A proline flanked by a lysine and a glutamine marks one side of the site on the target, a bacterial DUF1543 domain-containing protein. It lies in a lysine-rich loop, and the rest of the site is largely a helical stretch of charged and polar residues. The binder is an antibody Fv. All structures and outcomes here are computed, so each change in binding is a prediction and has not been measured.

Target sequence: MHSLKKENQSGGVNKLKLFLVHTGYYDKKNSDGFYEQHTNIFVIAKSVYEAREKVKQNEEYIDKKMHIDGIKEIINVEGYDLELKKVAKPQEIITYSHHQIRFLKPQ

Starting Fv: VH: EVQLVESGAEVKKPGSSVKVSCKASGGTFSRLSISWVRQAPGQGLEWMGRIRVDSGTTRYAQKFQGRVTITADESTSTAYMELSSLRSEDTAVYYCARVILQIVIQLFDYWGQGTTVTVSS VL: QSALTQPASVSGSLGQSVTISCTGTSSDTPFFDYVSWYQQHPGKAPNLMIYDDVRLSGVSNRFSGSKSGNTASLTISGLQAEDEADYYCSSPIKGSKSVFGGGTKLTVL

Predicted starting complex, target first:
């Protein structure tokens, strides 16, 4: 069964939080699936449960039939608190490969 | 800013197939995700599926699974939607749209002008 | 039948406010914080207006989005003649797929 739980079960869980979800998968195109590959997926969620469920809907997660190895809630970093601000228009995450970062030109 | 231009109107017989094109400009095509959304006369919008150009990964609505094929050609910056075994109920305007896709977010922020496909005897 | 339910039509007078609802379920639309709203004038492609409670650049502040439980709402205040259009909600669904509501025709009286 179940739909969403009632709000009173976890007071204060409505605040959005940042989670780092560490995932693993096996890729038949790499080593015939012998070695486990890993990636990290950041998600915004109100709880660790919501973060887990969101990451399962990520396209790469589905395609590679990933599993979750662990989840970190990022509360603060070096004494700095995190403030999450919703943007006017979401953008896709840009990835720079190892090759690209080795050949960056100075500004 | 992305621009999407679709191919011209088509008239098809039942049982045949149609392939609609969607040419993109104004961005990096390999970074786009393109969805197809149709609208029958006087009816609402119906999501058909999506392709992520860089990987070729597709997702299809269950209703169209097995009849729809969405592809992309990076050399021409063009996405395609092919719908087979056409019926009169497939008469609609077919839109392509760019999708902002991040985790669970899916936002259709740029749309083609629509392609009218008429299926009749 | 769509996983998102909208009223077929709503109406309001010039200068008044109207609200268009979009109702899902926790099972069909588990990511309801990410509902988006589209305006479509006759003969035109849809136009993205709002996701969740955020207006896209260039969208009038007369348009606002809100949510309560499994119902998202688009509220249009200060109705103007050009607001007469069809309005669709959309939600992500399981499997990295998406769905649109059936649409609501807004008539400005």
């Amino acid at each position: 069964m179940h739909s969403l739980k009632k709000e009173n079960q976890s007071g204060g869980v409505n605040k959005l939080k940042l989670f780092l979800v560490h995932t693993g998968y096996y890729d038949k195109k790499n080593s015939d699936g012998f070695y486990e590959q890993h990636t990290n997926i950041f998600v915004i969620a109100k709880s660790v449960y919501e973060a887990r469920e969101k990451v399962k809907q990520n396209e790469e997660y589905i395609d590679k039939k990933m599993h979750i190895d662990g989840i970190k809630e990022i509360i603060n970093v070096e004494g700095y608190d995190l403030e999450l601000k919703k943007v006017a228009k979401p953008q896709e995450i840009i990835t720079y490969s190892h090759h690209q970062i080795r050949f960056l030109k100075p500004q | 800013e992305v621009q999407l231009v679709e191919s011209g109107a088509e008239v098809k017989k039942p049982g045949s197939s149609v392939k609609v094109s969607c040419k993109a400009s104004g961005g990096t095509f390999s970074r786009l995700s393109i969805s197809w959304v149709r609208q029958a006369p006087g009816q609402g919008l119906e999501w058909m599926g999506r392709i992520r150009v860089d990987s070729g990964t597709t997702r299809y609505a269950q209703k169209f699974q097995g009849r729809v094929t969405i592809t992309a050609d990076e050399s021409t910056s063009t996405a395609y939607m092919e719908l087979s075994s056409l019926r009169s109920e497939d008469t609609a305007v077919y839109y392509c749209a760019r999708v902002i896709l991040q985790i669970v977010i899916q936002l259709f922020d740029y749309w083609g002008q629509g392609t009218t496909v008429t299926v009749s005897s | 039948q769509s996983a998102l339910t909208q009223p077929a039509s709503v109406s309001g007078s010039l200068g008044q406010s109207v609200t268009i609802s979009c109702t899902g379920t926790s099972s069909d639309t588990p990511f309801f914080d990410y509902v988006s709203w589209y305006q479509q004038h006759p003969g035109k492609a849809p136009n993205l207006m709002i996701y969740d409670d955020v207006r896209l650049s260039g969208v009038s502040n007369r348009f606002s989005g809100s949510k309560s439980g499994n119902t998202a709402s688009l509220t249009i205040s200060g109705l103007q003649a050009e607001d007469e259009a069809d309005y669709y909600c959309s939600s992500p669904i399981k499997g990295s797929k998406s769905v649109f509501g059936g649409g609501t025709k807004l008539t400005v009286l």

Binder residues carry H: for the heavy chain or L: for the light chain, and target residues have no prefix. Numbering is sequential along each chain and follows no antibody scheme. Each step makes one or more swaps in the template, the best design so far, and is compared with it.

In the starting model, CDR-H3 lies against K89 and P90 and reaches across to V43 and K54. CDR-L2 meets K86 and A88, CDR-L1 and CDR-L3 flank Q57, and CDR-H2 faces the acidic E59 and D63.

## Step 1: Aromatic side chains in three loops

The swaps H:V99Y, H:L107I, L:D53W and L:G95F together rank far lower than the template. Beforehand, H:V99 grazes E92, H:L107 rests on P90, L:D53 forms a salt bridge with K86, and the backbone of L:G95 hydrogen-bonds to Q57. The variant cannot be placed reliably on the target. Losing a charge pair or crowding the interface with large rings could be responsible, but no single swap can be blamed.

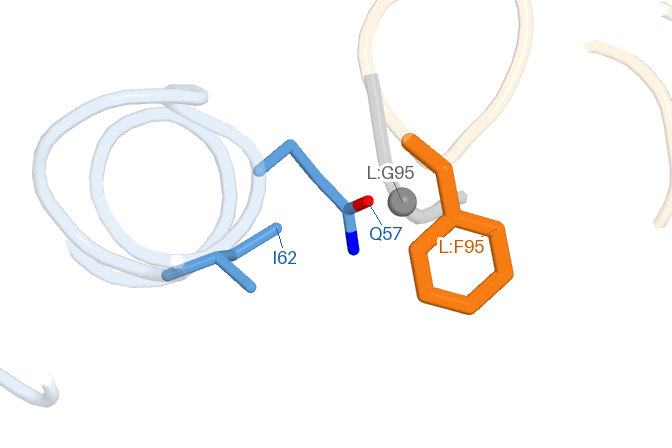
L:G95F is shown near Q57 and I62, with the old side chain in gray, the new one in orange and the target's residues in blue. Here and below, any dashes link polar atoms that lie close in one sampled model; a bond that most other predictions lack is treated as absent in the text.

## Step 2: Partners of D63, K86 and K89

Combining H:R59K, H:Y110E, L:D52E and L:V54Y gives a far poorer predicted binder. In the template, H:R59 of CDR-H2 pairs with D63 and hydrogen-bonds to the E59 backbone, while H:Y110 of CDR-H3 hydrogen-bonds to K89. In CDR-L2, L:D52 pairs with K86, and L:V54 sits against K86 and A88. No dependable model shows what replaces these contacts. Lysine may not reproduce arginine's hydrogen bonding, or tyrosine may be too large for the valine's place, but this step cannot separate the causes.

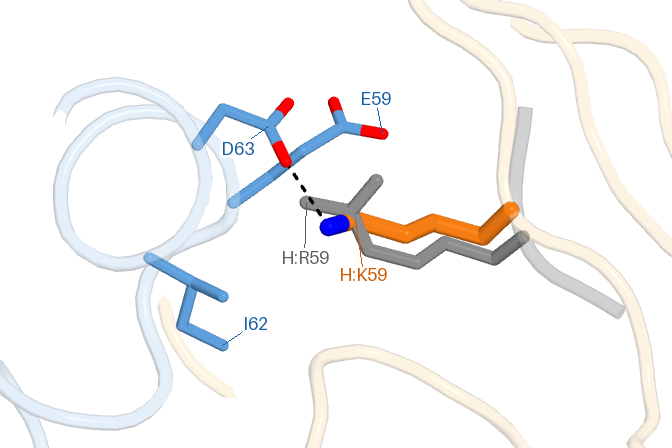
H:R59K is shown with the target's E59, I62 and D63.

## Step 3: Leucine in the light-chain framework

With L:Y51L, the design ranks about the same. The tyrosine, just before CDR-L2, lies against K86 and P90 and hydrogen-bonds to the V87 backbone, whereas leucine contacts A88. Other contacts shift too: H:I105 and H:L107 leave P90, H:Q102 trades its bond to Q91 for contact with P90, H:R31 gains a salt bridge with E92, and L:D52 settles against K86. Gains and losses appear to balance, and the template keeps its tyrosine.

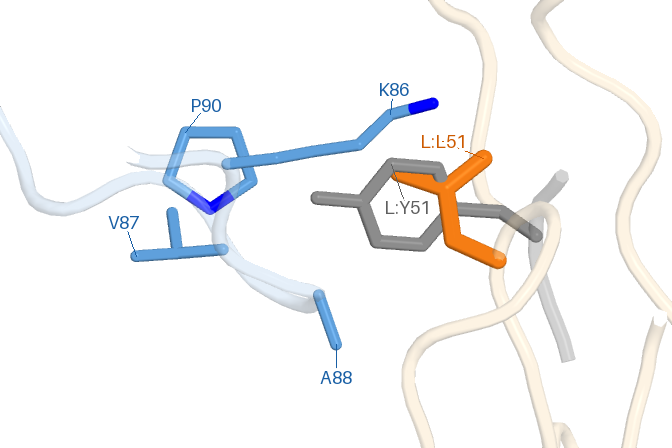
L:Y51L is shown beside K86, V87, A88 and P90 of the target.

## Step 4: The middle of CDR-H3 and two light-chain loops

H:I103G, L:S26L, L:D33Q and L:R55V leave the ranking essentially unchanged. Glycine gives up the contacts of H:I103 with V43 and K54 and only brushes N58. L:D33 pairs with K46 but sits near the like-charged E50; glutamine instead hydrogen-bonds to E50 and K54. Neither L:L26 nor L:V55 holds a target contact. Among the shifts elsewhere, H:R59 moves its salt bridge from D63 to E59. New polar contacts may offset the lost hydrophobic ones, and none of the swaps is kept.

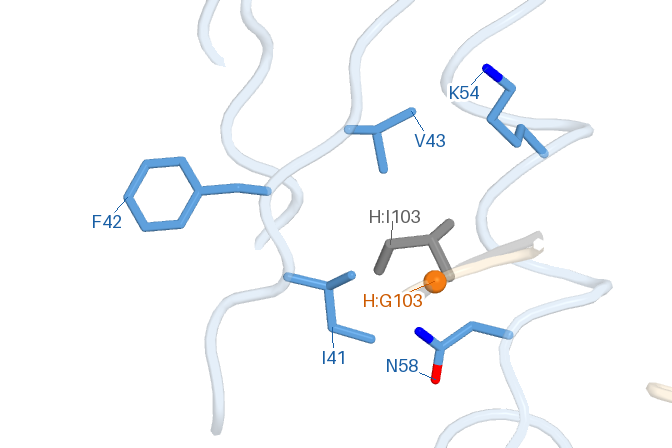
H:I103G is shown with the target's I41, F42, V43, K54 and N58.

## Step 5: Tyrosine in CDR-L1

L:S26Y ranks level with the template and is not carried forward. Neither serine nor tyrosine makes a lasting contact with the target, so the added ring presumably has nothing to act on.

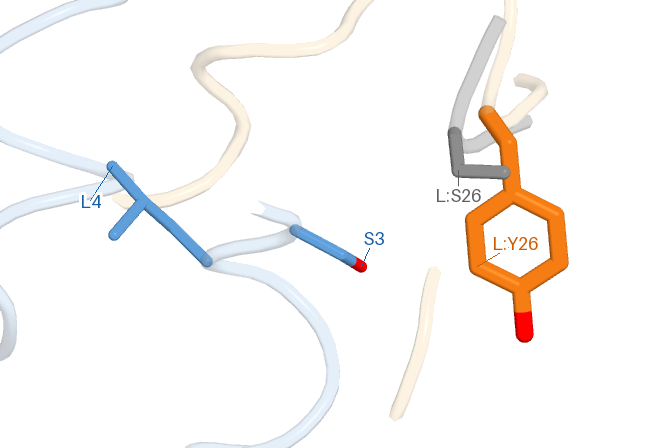
L:S26Y is shown with the target's S3 and L4.

## Step 6: Phenylalanine in CDR-H3

The H:L101F variant is neither a better nor a poorer predicted binder. Leucine only skims E59 and E92, while the larger phenylalanine rests against E59. A nonpolar ring probably gains little from an acidic neighbor, and the leucine stays.

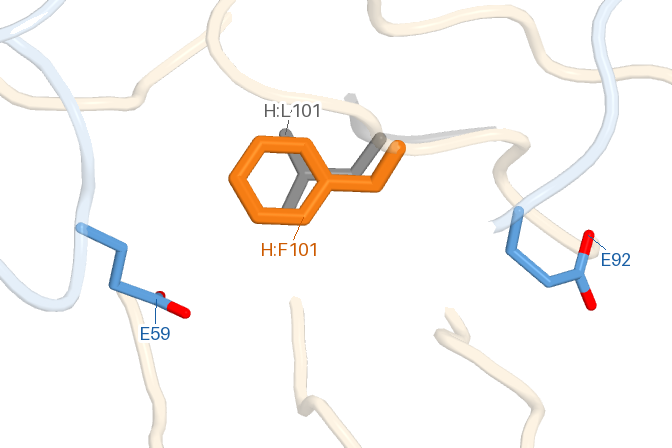
H:L101F is shown with E59 and E92 of the target.

## Step 7: A charge reversal in CDR-L2

Swapping in L:D52K makes the design rank far lower. The aspartate forms a salt bridge with K86, as does its neighbor L:D53, and with lysine in its place the complex has no well-defined arrangement. The likely reason is electrostatic, since an attraction to K86 becomes a repulsion.

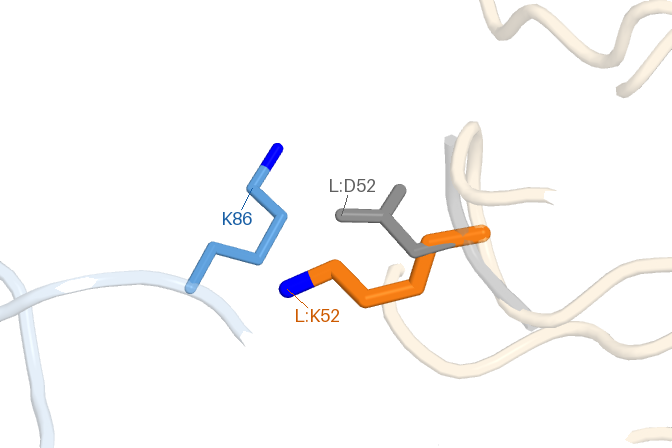
L:D52K is shown next to the target's K86.

## Step 8: Glutamine at the end of CDR-H3

H:Y110Q makes no appreciable difference to the ranking. Tyrosine hydrogen-bonds to K89, whereas glutamine has no persistent contact. The bond seems dispensable, perhaps because H:D109 and H:I100 already engage that lysine. The template is unchanged.

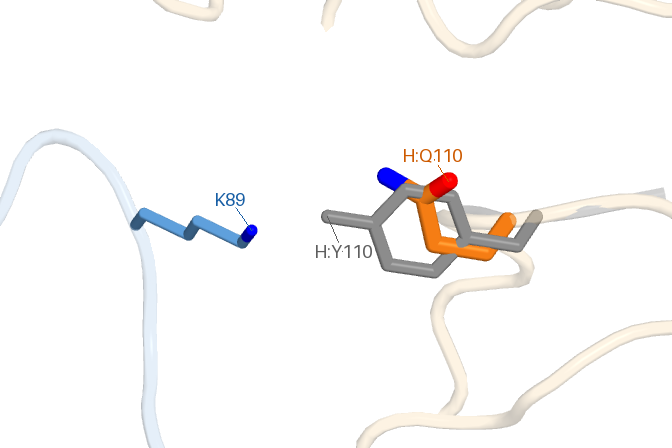
H:Y110Q is shown with the target's K89.

## Step 9: Aspartate in CDR-H3

H:I100D yields a much poorer predicted binder. Isoleucine lies against K89 and P90, and the aspartate variant has no trustworthy placement. An acid might seem a natural partner for K89, but lysine's long hydrocarbon stem and proline's ring form a nonpolar surface. A short, charged side chain would cover it poorly and be costly to remove from water.

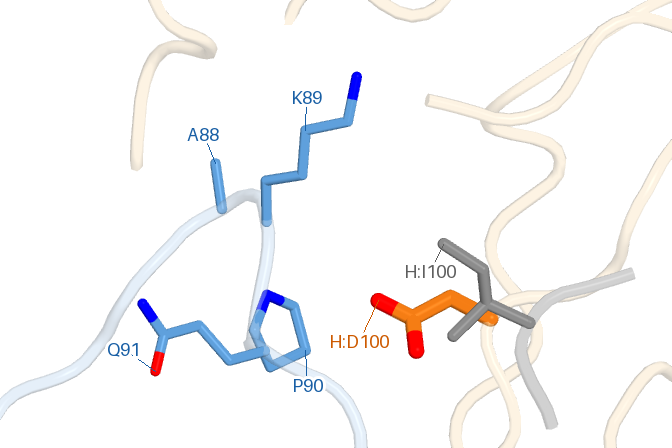
H:I100D is shown with the target's A88, K89, P90 and Q91.

## Step 10: A longer acid in CDR-L2

On its own, L:D52E ranks about even with the template and is not adopted. Glutamate preserves the salt bridge with K86, although H:R59 loses its bond to the E59 backbone. Read alongside step 7, this suggests that charge matters more here than length. It also indicates that this swap alone does not account for step 2.

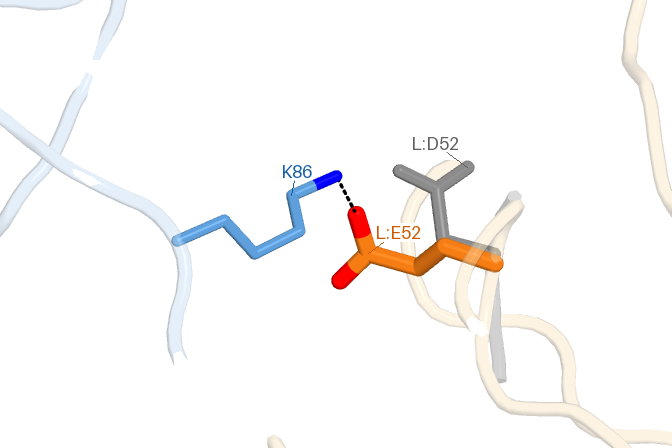
L:D52E is shown beside K86 of the target.

## Step 11: Serine in CDR-L2

The ranking holds steady with L:R55S. Arginine and serine both make only glancing contact with A88, so the size and charge of this side chain seem to matter little. The template retains arginine.

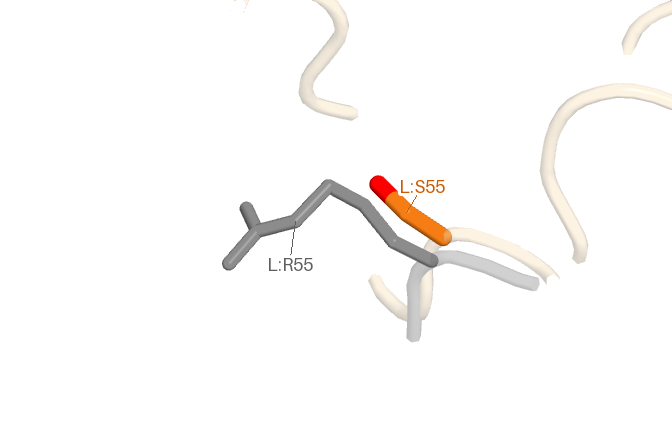
L:R55S is shown with no target residue near enough to be drawn.

## Step 12: Threonine in CDR-H3

A far lower rank follows from H:Q102T. Glutamine hydrogen-bonds to the backbone of Q91, and with threonine the Fv's position on the target becomes uncertain. The shorter, beta-branched side chain may fail to reach the target or may alter the shape of CDR-H3. The bond alone is unlikely to explain the drop, since step 3 loses it without a net penalty.

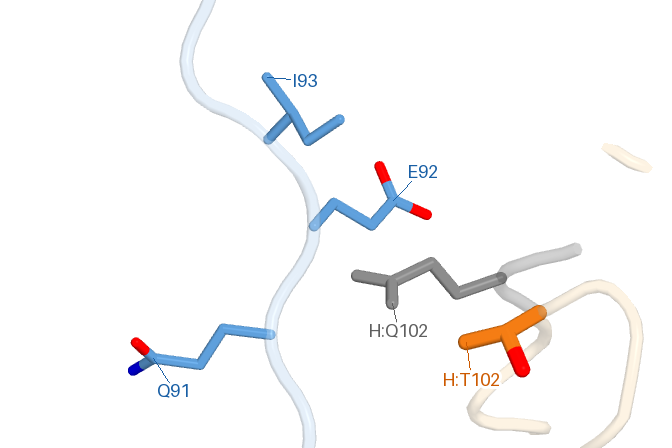
H:Q102T is shown with the target's Q91, E92 and I93.

## Step 13: Glutamine in CDR-L3

L:K94Q produces a comparable predicted binder. Lysine leans against Q57, whereas glutamine hydrogen-bonds to it, and H:L101 comes into contact with E59. A surface hydrogen bond competes with water, which may explain the lack of gain. The swap is not retained.

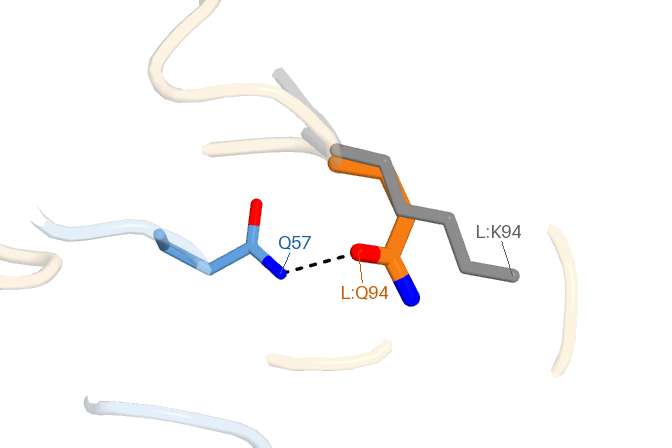
L:K94Q is shown beside the target's Q57.

## Step 14: Polar swaps in CDR-H2 and CDR-H3

The design bearing H:T57N, H:L101K, H:Q102H and H:Y110E ranks lower. H:N57 keeps threonine's hydrogen bond to D63 but not its contact with E59, and H:K101 only grazes Q57. H:H102 rests on P90 instead of bonding to Q91, and H:E110 loses hold of K89. H:L107 and L:Y51 also leave P90, while H:R31 meets E92 and H:I103 meets N58. A looser fit around the proline is a plausible cause, though the swaps cannot be judged separately. The starting design remains the template.

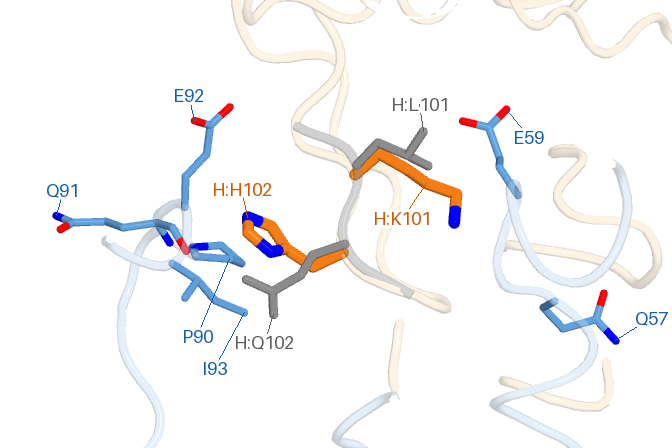
H:Q102H and H:L101K are shown with the target's Q57, E59, P90, Q91, E92 and I93.

## Step 15: Tryptophan in the light-chain framework

L:Y51W gives a better predicted binder and becomes the template. Like tyrosine, tryptophan lies against K86 and hydrogen-bonds to the V87 backbone. It gives up P90 but now covers A88 and bonds to that residue's backbone as well. Elsewhere, H:R31 gains a salt bridge with E92, and H:I105 leaves P90.

Leucine in step 3 also reaches A88 and brings the E92 salt bridge, without ranking higher. The advantage of tryptophan therefore probably lies in combining a broad ring with hydrogen bonding to the loop's main chain.

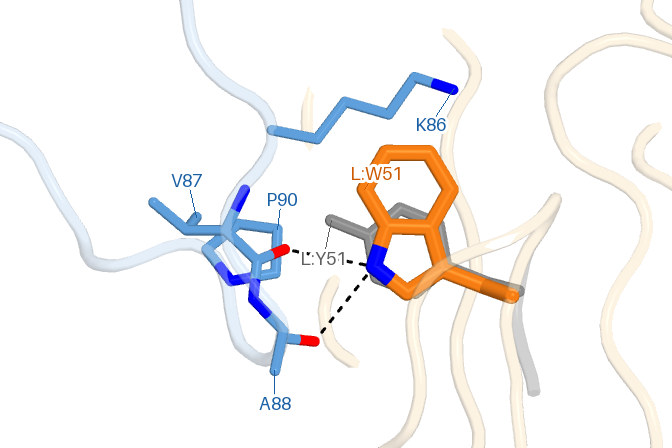
L:Y51W is shown with the target's K86, V87, A88 and P90.

## Step 16: Glutamine in CDR-L2

Adding L:L56Q makes the design rank higher, and the swap is carried forward. In the current template, leucine touches A88 and K89. Glutamine stays against A88 and adds a hydrogen bond to its backbone. Loops often leave main-chain polar groups available, and an amide can pair with them where leucine cannot, which is the likely source of the gain.

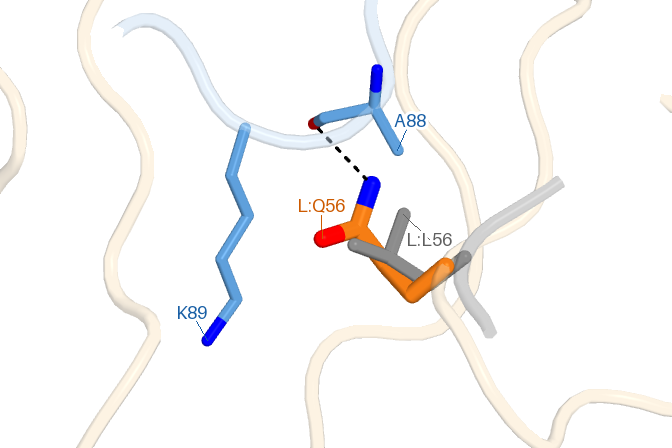
L:L56Q is shown beside A88 and K89 of the target.

## Step 17: Hydroxyls in CDR-H2 and leucine in CDR-H3

Together, H:D54S, H:S55T, H:T57S and H:Y110L rank higher, and all four enter the template. By this stage H:T57 only rests against E59, while serine keeps that contact and hydrogen-bonds to E59 and D63. Positions H:54 and H:55 have no stable target contact before or after, and H:Y110L removes only a faint touch on K89. The serine's bonds offer the most visible explanation, and removing a negative charge from a loop facing acidic residues could also help, but no variant isolates either effect.

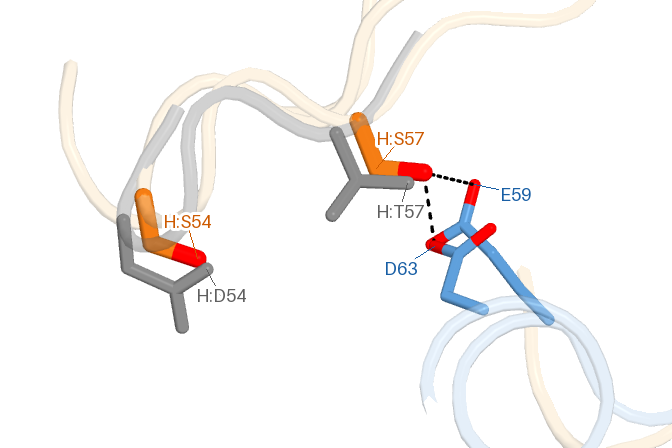
H:T57S and H:D54S are shown with the target's E59 and D63.

## Step 18: Tryptophan in CDR-L1

L:D33W ranks about the same as the template and is not kept. Aspartate's salt bridge with K46 disappears, along with its unfavorable closeness to E50. Tryptophan hydrogen-bonds to E50 and spreads over E50, E53 and K54. Meanwhile, L:F31 shifts from K54 and Q57 to E50 and E53, H:I105 returns to P90, and H:S57 loses its bond to E59. The ring appears to exchange one set of contacts for another of similar value.

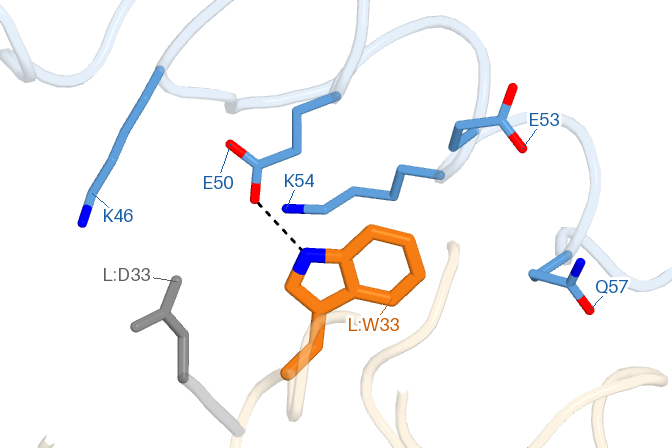
L:D33W is shown with the target's K46, E50, E53, K54 and Q57.

## What the target favors

The best design is the template from step 17, carrying L:Y51W, L:L56Q, H:D54S, H:S55T, H:T57S and H:Y110L. It is a far better predicted binder than the start, and its interface is modelled with confidence.

Final Fv: VH: EVQLVESGAEVKKPGSSVKVSCKASGGTFSRLSISWVRQAPGQGLEWMGRIRVSTGSTRYAQKFQGRVTITADESTSTAYMELSSLRSEDTAVYYCARVILQIVIQLFDLWGQGTTVTVSS VL: QSALTQPASVSGSLGQSVTISCTGTSSDTPFFDYVSWYQQHPGKAPNLMIWDDVRQSGVSNRFSGSKSGNTASLTISGLQAEDEADYYCSSPIKGSKSVFGGGTKLTVL

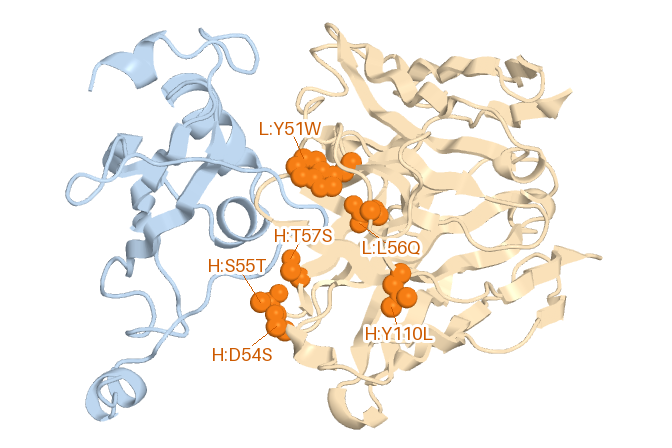
The whole final complex is shown with the target in pale blue, the binder in pale orange and the side chains that differ from the start as orange spheres.

The predictions favor a binder that meets the loop from K86 to Q91 with matched charge, nonpolar cover and main-chain hydrogen bonds. K86 calls for an acid at L:52, either aspartate or glutamate, while the surface of K89 and P90 suits a hydrophobic residue such as H:I100. L:D53 and H:D109 supply further salt bridges, though neither is tested alone. The loop's backbone is best served by tryptophan at L:51 and glutamine at L:56 and H:102. Across the site, E59 and D63 are met by the arginines H:R50, H:R52 and H:R59 and by the small hydroxyl side chain of H:S57, which is favored as part of a group of swaps.

The swaps tried at L:26, L:33, L:55, L:94, H:101 and H:110 change little when made singly, so these positions appear to offer latitude. The predictions weigh most clearly against a positive charge at L:52, an acid at H:100 and threonine at H:102, and they give reason for caution about adding several bulky rings to the interface at once.